The surface this binder covers on its target, a DUF4138 domain-containing protein from Chitinophagaceae, is built from strands and neighboring loops. The strands present aromatic rings and lysines, while the loops add a mix of hydrophobic and charged side chains. Against them lies a 92-residue minibinder with two helices. All structures and changes in binding described here come from computation, with no laboratory measurement.

Target sequence: MRSFFGLCLLMLSIAVQAQDEVLPDLRNKRESFAKYPKGEIRDDLATFTIGGIDERIGKKPLEKLPATDYNLRSITFEAPNVKVIITSGTFEASKHKLFYYYEKKYLVKIDGKPYYGDYGTVPTTTISSVVVIVNNKDTVAIPPTAYADLFHPDFTYVDGSGTVRTHNAVYLSADKHRMYIYMVNSEAMGKYEVTWILQDNKYVGRVVDSGIMK

Starting binder: SKELEKISKELEELIEIAKEIGKIAVKTAEKIQKVINKLEKELSKLSPSSKKAIIIEKIIDTLKEIKYILIRGSFLLLVPFQWLKRQVDRNI

Predicted structure:
Amino acid sequence: MRSFFGLCLLMLSIAVQAQDEVLPDLRNKRESFAKYPKGEIRDDLATFTIGGIDERIGKKPLEKLPATDYNLRSITFEAPNVKVIITSGTFEASKHKLFYYYEKKYLVKIDGKPYYGDYGTVPTTTISSVVVIVNNKDTVAIPPTAYADLFHPDFTYVDGSGTVRTHNAVYLSADKHRMYIYMVNSEAMGKYEVTWILQDNKYVGRVVDSGIMK
Amino acid sequence: SKELEKISKELEELIEIAKEIGKIAVKTAEKIQKVINKLEKELSKLSPSSKKAIIIEKIIDTLKEIKYILIRGSFLLLVPFQWLKRQVDRNI
Repeated sequence: MRSFFGLCLLMLSIAVQAQDEVLPDLRNKRESFAKYPKGEIRDDLATFTIGGIDERIGKKPLEKLPATDYNLRSITFEAPNVKVIITSGTFEASKHKLFYYYEKKYLVKIDGKPYYGDYGTVPTTTISSVVVIVNNKDTVAIPPTAYADLFHPDFTYVDGSGTVRTHNAVYLSADKHRMYIYMVNSEAMGKYEVTWILQDNKYVGRVVDSGIMK
Repeated sequence: SKELEKISKELEELIEIAKEIGKIAVKTAEKIQKVINKLEKELSKLSPSSKKAIIIEKIIDTLKEIKYILIRGSFLLLVPFQWLKRQVDRNI
């Protein structure tokens, strides 16, 4: 009896914490990286997030890899010894478990999890891969679970002057030991920014920010 | 036990309240979508760089965020109570 009640309270507490991770407040970017442990990764994250304040926090900007190729399905970033490729693909809804809320009116879960991008509707596009190629030989793939809940990648846009800009960026730490692969989706129904973090050519985690208002 | 049966009834009442909240939230979200549709129509008549177009885009974005909160929030309110009731019922 008391073990069951204690377990229920624990499970409810876990559910509340998971909900907090899903709905961060994008109006305060510091909250999202304040949740990351103190150290070099947290300090790096403070330099390049949405809001454009990264160069203004009293630090030199991180080295940013140039985008060397892009189309509707992929974007590539290159430096002499590293290439980063992000690829989108068609979301095949028939291969996934879709859970609707309120008489099939709104889609709220895909494969048992909340999701970002096109929230409320069935997404049409998804991230199919995020890979880093080191020295033209060694491939480091971000695990699919690190982007399985992120939909509608949109790699580029045309600004008001007609210049093509990117919704993605790749940053290197000054010592080159850390890499940050960044993406923003500004679609208001479940908009997100994500940063995949690599240390010494190994995936170590991600930070996902989502918000109510800017 | 008697206590668990009483708790199950209380959870059922909370589930029904959460369902009523969800109905209101979805109805509100549908009304918000109608306003978004009208604003998107007005936006299509304007130069993209005009001050009016910029303001209308911000209003649409805010309305979409409110709609997102309503749909997601109402669903997440309901799910924990349903799960808790299932756990309680298994132990009666």

The first variant, V26H/E65Q, was predicted to bind better than the start. On helix 1, Val26 had rested against the target's Tyr102 and Tyr106. Histidine kept both, reached target Lys105 and added a hydrogen bond to Tyr106, which valine's side chain cannot make. On helix 2, Gln65 stayed against target Lys191 but gave up the salt bridge and a contact with target Ile212. The binder also shifted, so neither edit could take the credit alone. Both entered the running best.

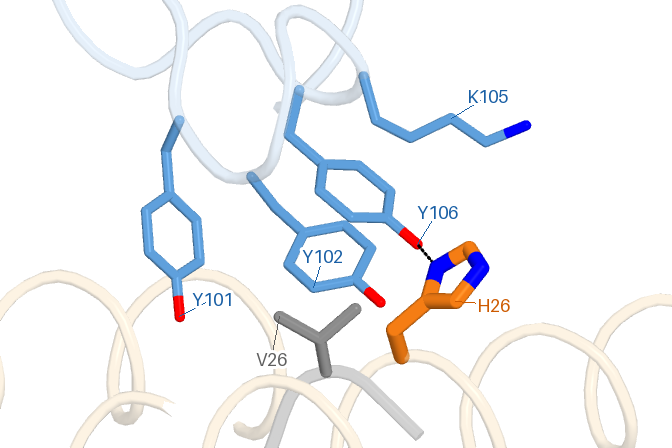
V26H beside target Tyr102, Lys105 and Tyr106, with the old side chain in gray, the new one in orange and the target's residues in blue. Here and below, any dashes link polar atoms that lie close in one sampled model; the discussion ignores those that don't recur across predictions.

D61E/I71V badly underperformed the running best in silico and was dropped. The binder's Asp61 had formed a salt bridge with target Lys191, and its Ile71 had leaned on target Tyr106. Lengthening one and shortening the other may have disturbed both contacts, but the variant could not be placed reliably enough to tell.

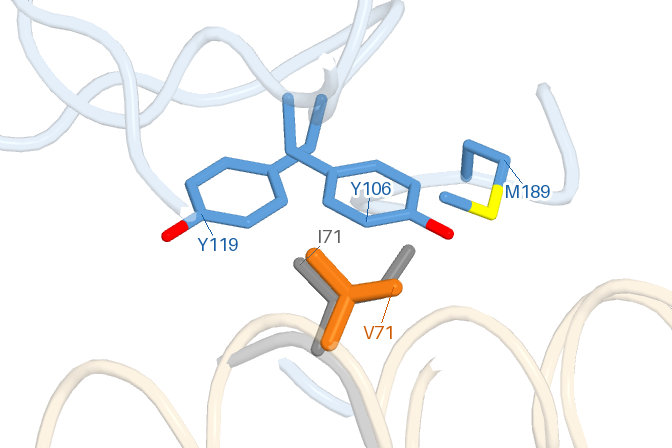
I71V with target Tyr106, Tyr119 and Met189.

L4V/Y68W was expected to reduce affinity and was set aside. The smaller Val4 kept target Leu10 but lost target Ile14. Trp68 retained the tyrosine's partners, target Tyr119, Met189 and Gly190, and extended to Gly211. Either the lost packing or the bulkier ring could have been responsible.

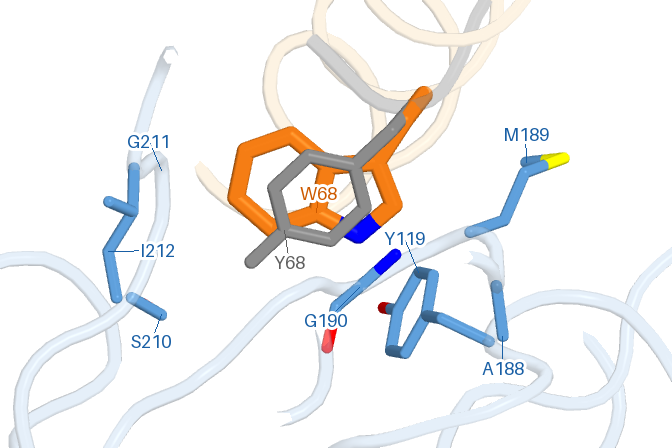
Y68W among target Tyr119, Met189, Gly190 and Gly211.

With S74D/N91T, the binder was predicted to bind far more weakly, and neither edit was kept. Its Ser74 had hydrogen-bonded to target Tyr101, and its Asn91 had touched target Ile14. No dependable arrangement emerged for the variant. Burying a charged aspartate beside an aromatic ring is a plausible cost, though that edit was not tested alone.

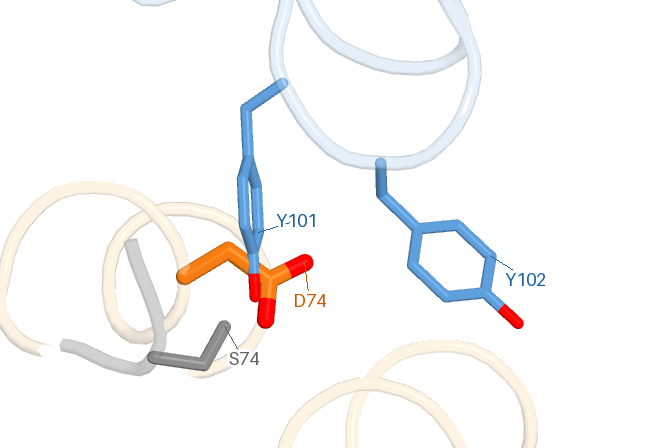
S74D near target Tyr101 and Tyr102, with the variant overlaid on the earlier design's pose.

A29S left predicted binding about the same, so the running best stood. Alanine and serine both only grazed target Tyr106 from helix 1, and the added hydroxyl apparently found nothing useful to do.

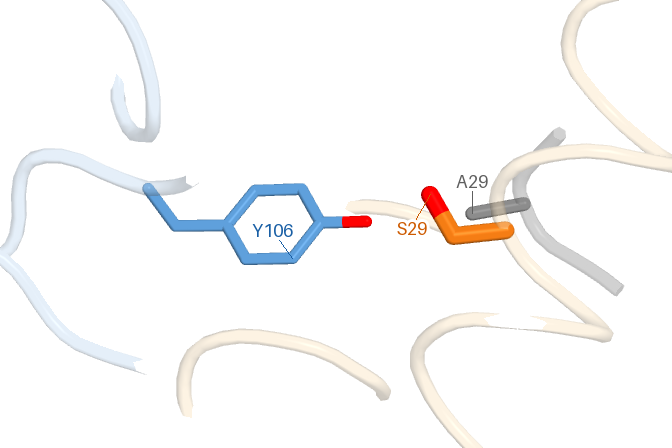
A29S next to target Tyr106.

L4F/F75E was predicted to bind much worse and was discarded. The binder's Leu4 had met target Leu10 and Ile14, while its Phe75 had nestled among Phe99, Tyr101, Val108 and Lys109 on the target's strands. A carboxylate probably suits that largely hydrophobic patch poorly, but the variant's placement was uncertain and L4F may have contributed.

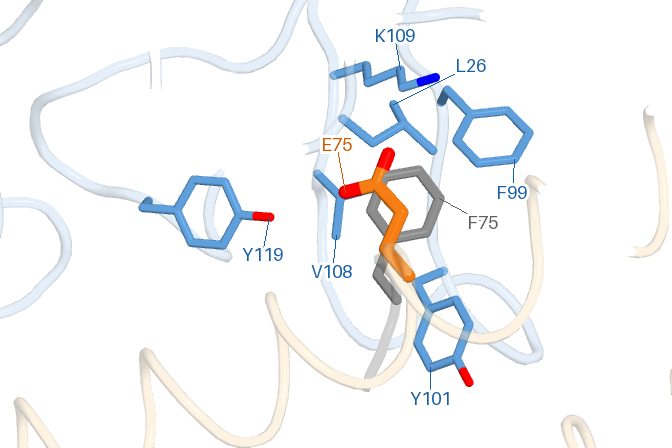
F75E facing target Phe99, Tyr101, Val108 and Lys109.

D61L/L76F/N91S underperformed in silico and was not carried forward. Leu61 lost the salt bridge to target Lys191 and merely brushed target Glu187. Phe76 exchanged the leucine's packing against target Leu26 for a glancing contact with Tyr119, and Ser91 let go of target Ile14. The binder shifted as all three positions loosened, leaving no single culprit.

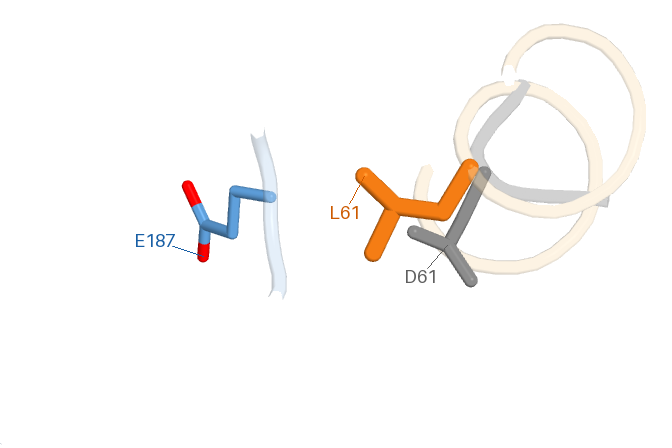
D61L near target Glu187, with the old binder overlaid on the new pose.

For E30Y/Q65I/L78T, the prediction was much weaker binding, and the running best stayed. Beforehand, the binder's Glu30 had skimmed target Lys105, its Gln65 had lain against target Lys191, and its Leu78 against target Tyr101. The variant had no trustworthy bound position, so the contacts could not show which edit mattered.

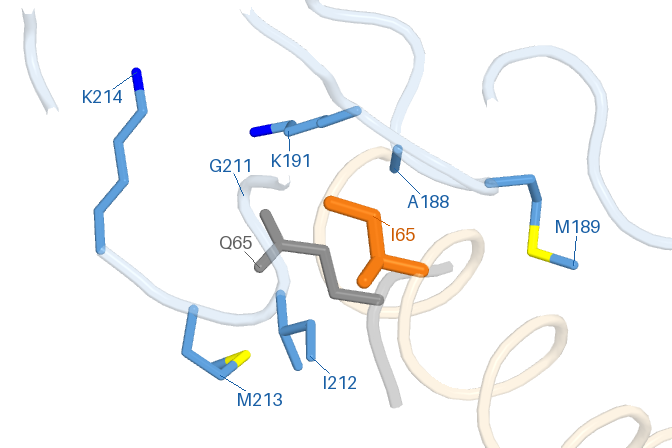
Q65I near target Ala188, Lys191 and Ile212, with the variant superimposed on the earlier design's pose.

K23M/D61L/R72V was expected to reduce affinity sharply and was also dropped. It replaced three charged binder residues with hydrophobic ones: Lys23 at the edge of target Tyr102, Asp61 paired with target Lys191, and Arg72 lying along target Tyr119. Losing the salt bridge and arginine's long reach may have hurt, though the new complex was too uncertain to confirm it.

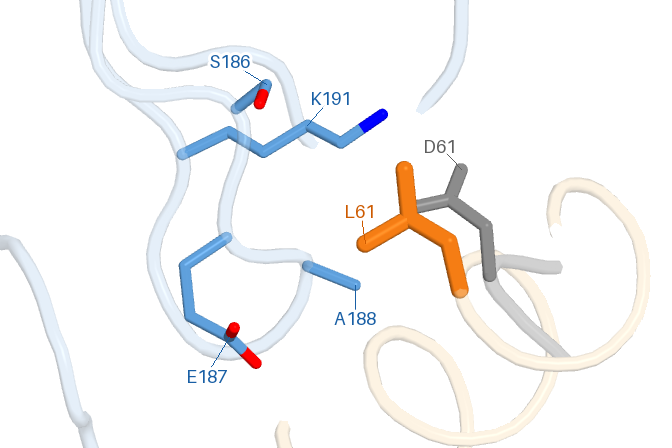
D61L near target Glu187 and Lys191, with the variant placed on the earlier design's pose.

P80T outperformed the running best in silico and was carried forward. Pro80 had touched target Leu26, whereas threonine made no lasting target contact. Elsewhere, the binder's Lys23 settled against target Tyr102, while its Leu78 left target Tyr101 and its Trp83 left target Val22. These exchanges do not readily explain the gain. Proline cannot donate a backbone hydrogen bond, so replacing it may have made helix 2 more regular.

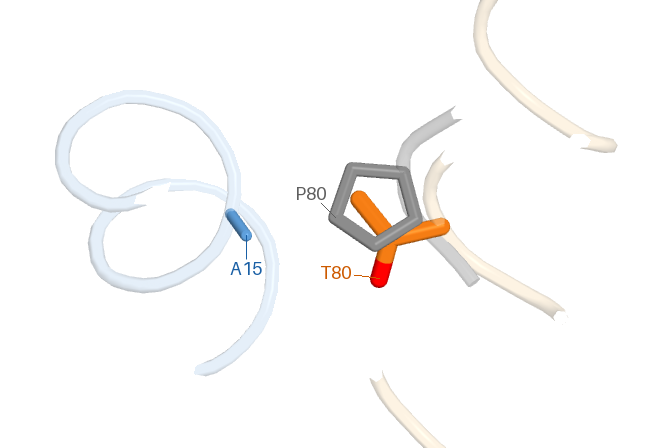
P80T with target Ala15, the old binder superimposed on the new pose.

H26V/R72K was predicted to bind worse than this new running best and was not adopted. Valine touched target Tyr101, Tyr102 and Tyr106 but lost the hydrogen bond to Tyr106 and the contact with Lys105. Lys72 lay against target Tyr119 as arginine had, which made the loss of histidine the likelier cause.

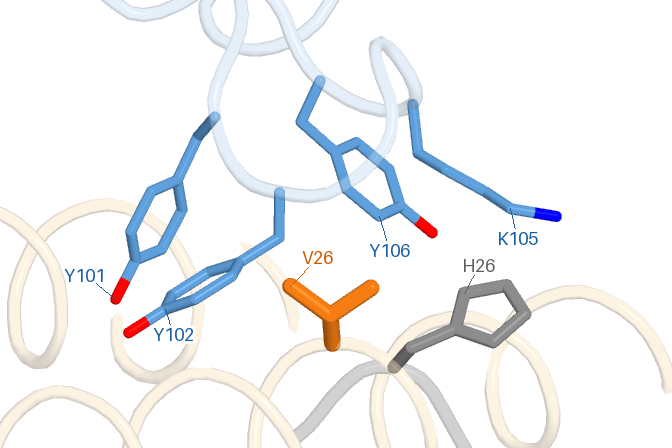
H26V among target Tyr101, Tyr102, Lys105 and Tyr106.

A29I/K67M/R72K was expected to enhance affinity and became the running best. Ile29 filled out against target Tyr106, which alanine had scarcely reached. Met67 kept the contact with target Met189, now with an uncharged side chain. Lys72 held on to target Tyr119 and added a salt bridge with target Asp25, while the binder's Ile71 also gained Tyr119. Fuller packing and the new charge pair may both have helped.

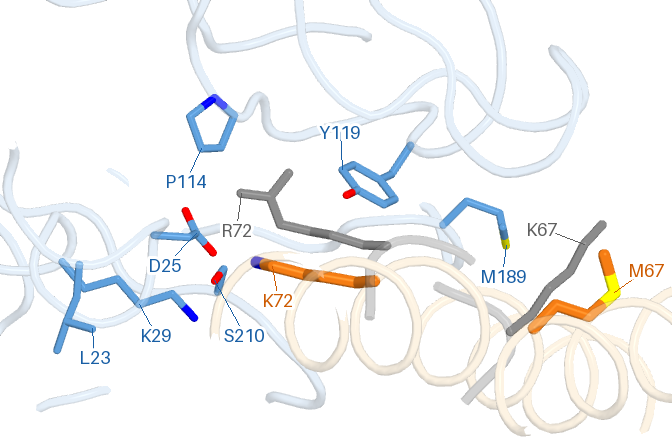
R72K and K67M with target Asp25, Tyr119 and Met189.

I71W/F75W/W83D was predicted to bind more weakly and was left behind. Trp71 spread beyond target Tyr106 and Tyr119 to Val108, Asp118 and Gly120, but Trp75 lost target Phe99. Asp83 gave up all that Trp83 had held on the target loop from Glu21 to Pro24, including a hydrogen bond to the backbone. The binder shifted, gaining contacts with target Asp118 and losing others with Lys191 and Ile212. The added bulk apparently did not compensate.

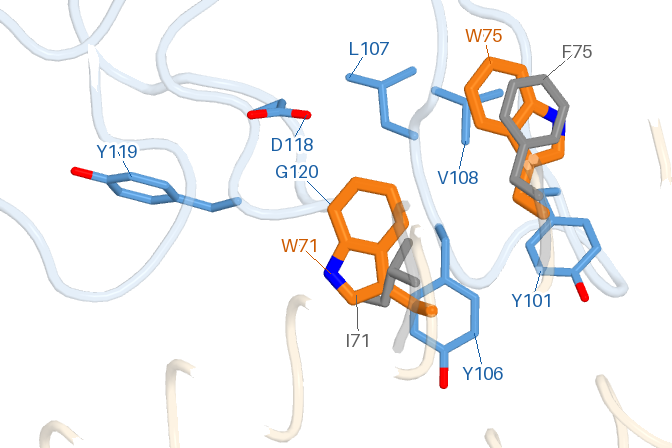
I71W and F75W beside target Tyr101, Tyr106, Val108, Asp118 and Tyr119.

H26F underperformed in silico, so histidine stayed. Phenylalanine covered the same target residues, Tyr102, Lys105 and Tyr106, but could not hydrogen-bond to Tyr106, and the binder moved. This suggested that a ring supplied only part of what histidine offered.

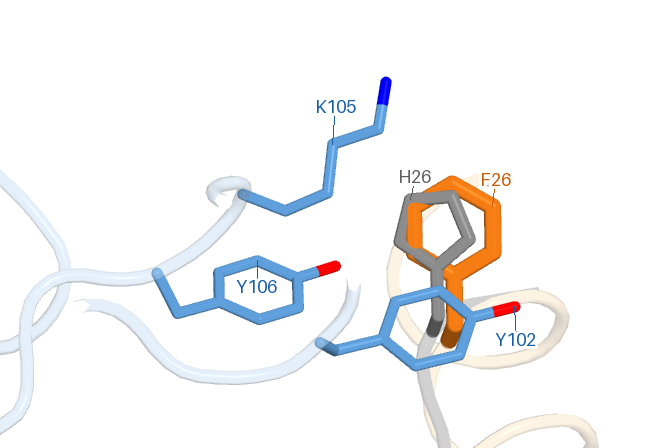
H26F beside target Tyr102, Lys105 and Tyr106, with the old binder overlaid on the new pose.

With I71A/V79I/Q87R, predicted binding was far worse, and the edits were dropped. Ala71 still touched target Tyr106 but no longer reached Tyr119. Ile79 met target Pro24 just as valine had, and Arg87 formed a salt bridge with target Glu21 while the binder's Arg86 lost its own. Because those two changes looked like even trades, the shortened side chain at 71 was the most plausible cause.

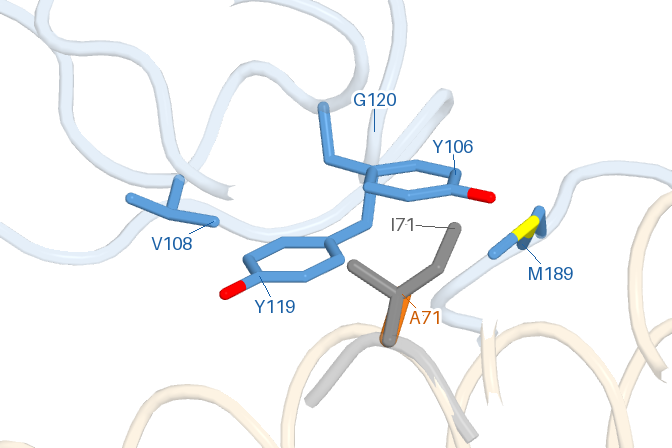
I71A with target Tyr106, Val108 and Tyr119.

K23I/Q65N made no appreciable difference in silico and was not retained. Ile23 had only a faint contact with target Tyr102, where lysine had packed. The shorter Asn65 left target Ala188 and hardly reached Lys191 and Ile212. The lost packing seemed dispensable, unless the two edits offset each other.

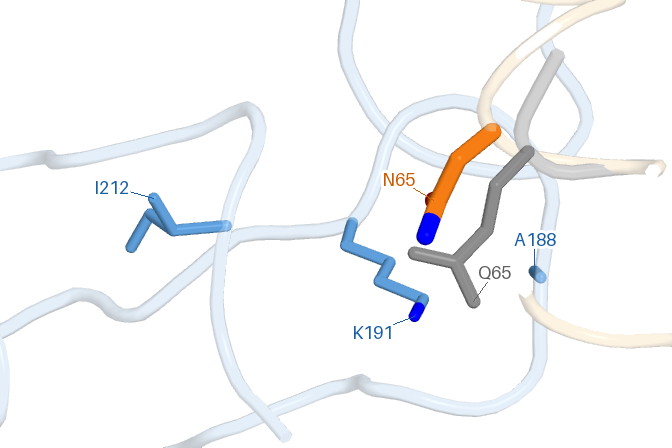
Q65N near target Ala188, Lys191 and Ile212.

H26V, this time alone, was predicted to bind much more weakly and was rejected. Valine stayed against target Tyr102 and Tyr106 but lost the hydrogen bond and the reach to Lys105. Farther away, the binder's Gln65 and Trp83 also lost contacts. Together with H26F, this suggested that both histidine's ring and its polarity mattered.

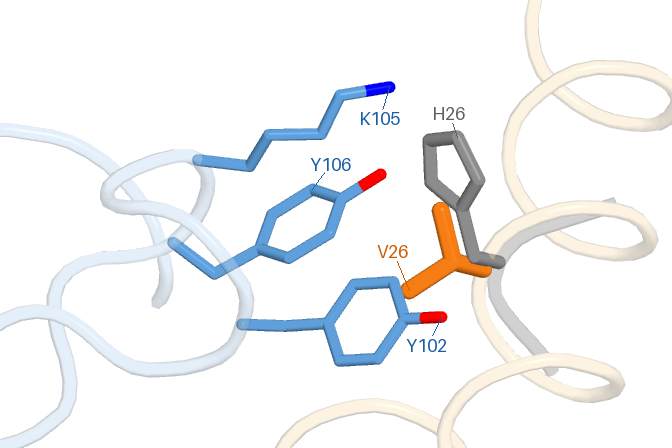
H26V against target Tyr102, Lys105 and Tyr106.

The best design overall carried V26H/A29I/E65Q/K67M/R72K/P80T. It was predicted to bind far better than the start, and its interface was modelled with confidence.

Final binder: SKELEKISKELEELIEIAKEIGKIAHKTIEKIQKVINKLEKELSKLSPSSKKAIIIEKIIDTLKQIMYILIKGSFLLLVTFQWLKRQVDRNI

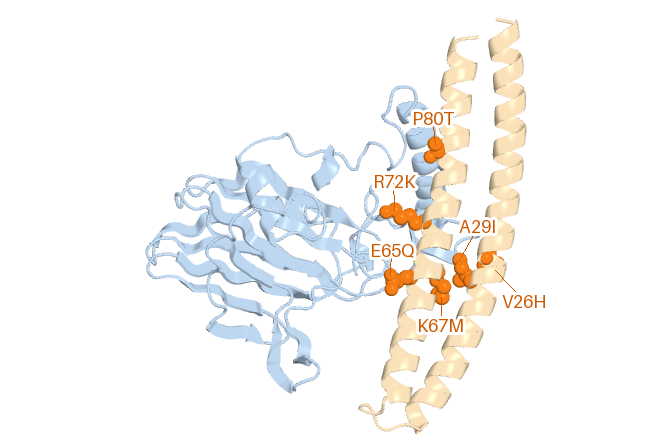
The whole final complex, with the target in pale blue, the binder in pale orange and the side chains that differ from the start as orange spheres.

Against this target, the predictions favor a binder that fits closely around the tyrosines and supplies a few well-placed polar partners. The clearest preference is histidine at binder position 26, hydrogen-bonded to target Tyr106, over either phenylalanine or valine. Threonine is also favored over proline at 80, perhaps for the sake of the helix.

The other preferences rest on combined edits and are less certain. In the modelled interface, the binder's Phe75 fills the hydrophobic patch on the strands, and its small, polar Ser74 meets target Tyr101. Its Ile29 and Ile71 give medium-sized hydrophobic cover to target Tyr106, while its Ile71, Tyr68 and Lys72 gather around target Tyr119. Toward the edges, the predictions favor aspartate at 61 for target Lys191, a long positive side chain at 72 for target Asp25, and tryptophan at 83 for the target loop from Glu21 to Pro24. They disfavor variants that put acids at 74, 75 or 83, shrink the side chain at 71, or replace the charges at 61 and 72 with hydrophobic groups, and they give no support for tryptophan at 68, 71 or 75.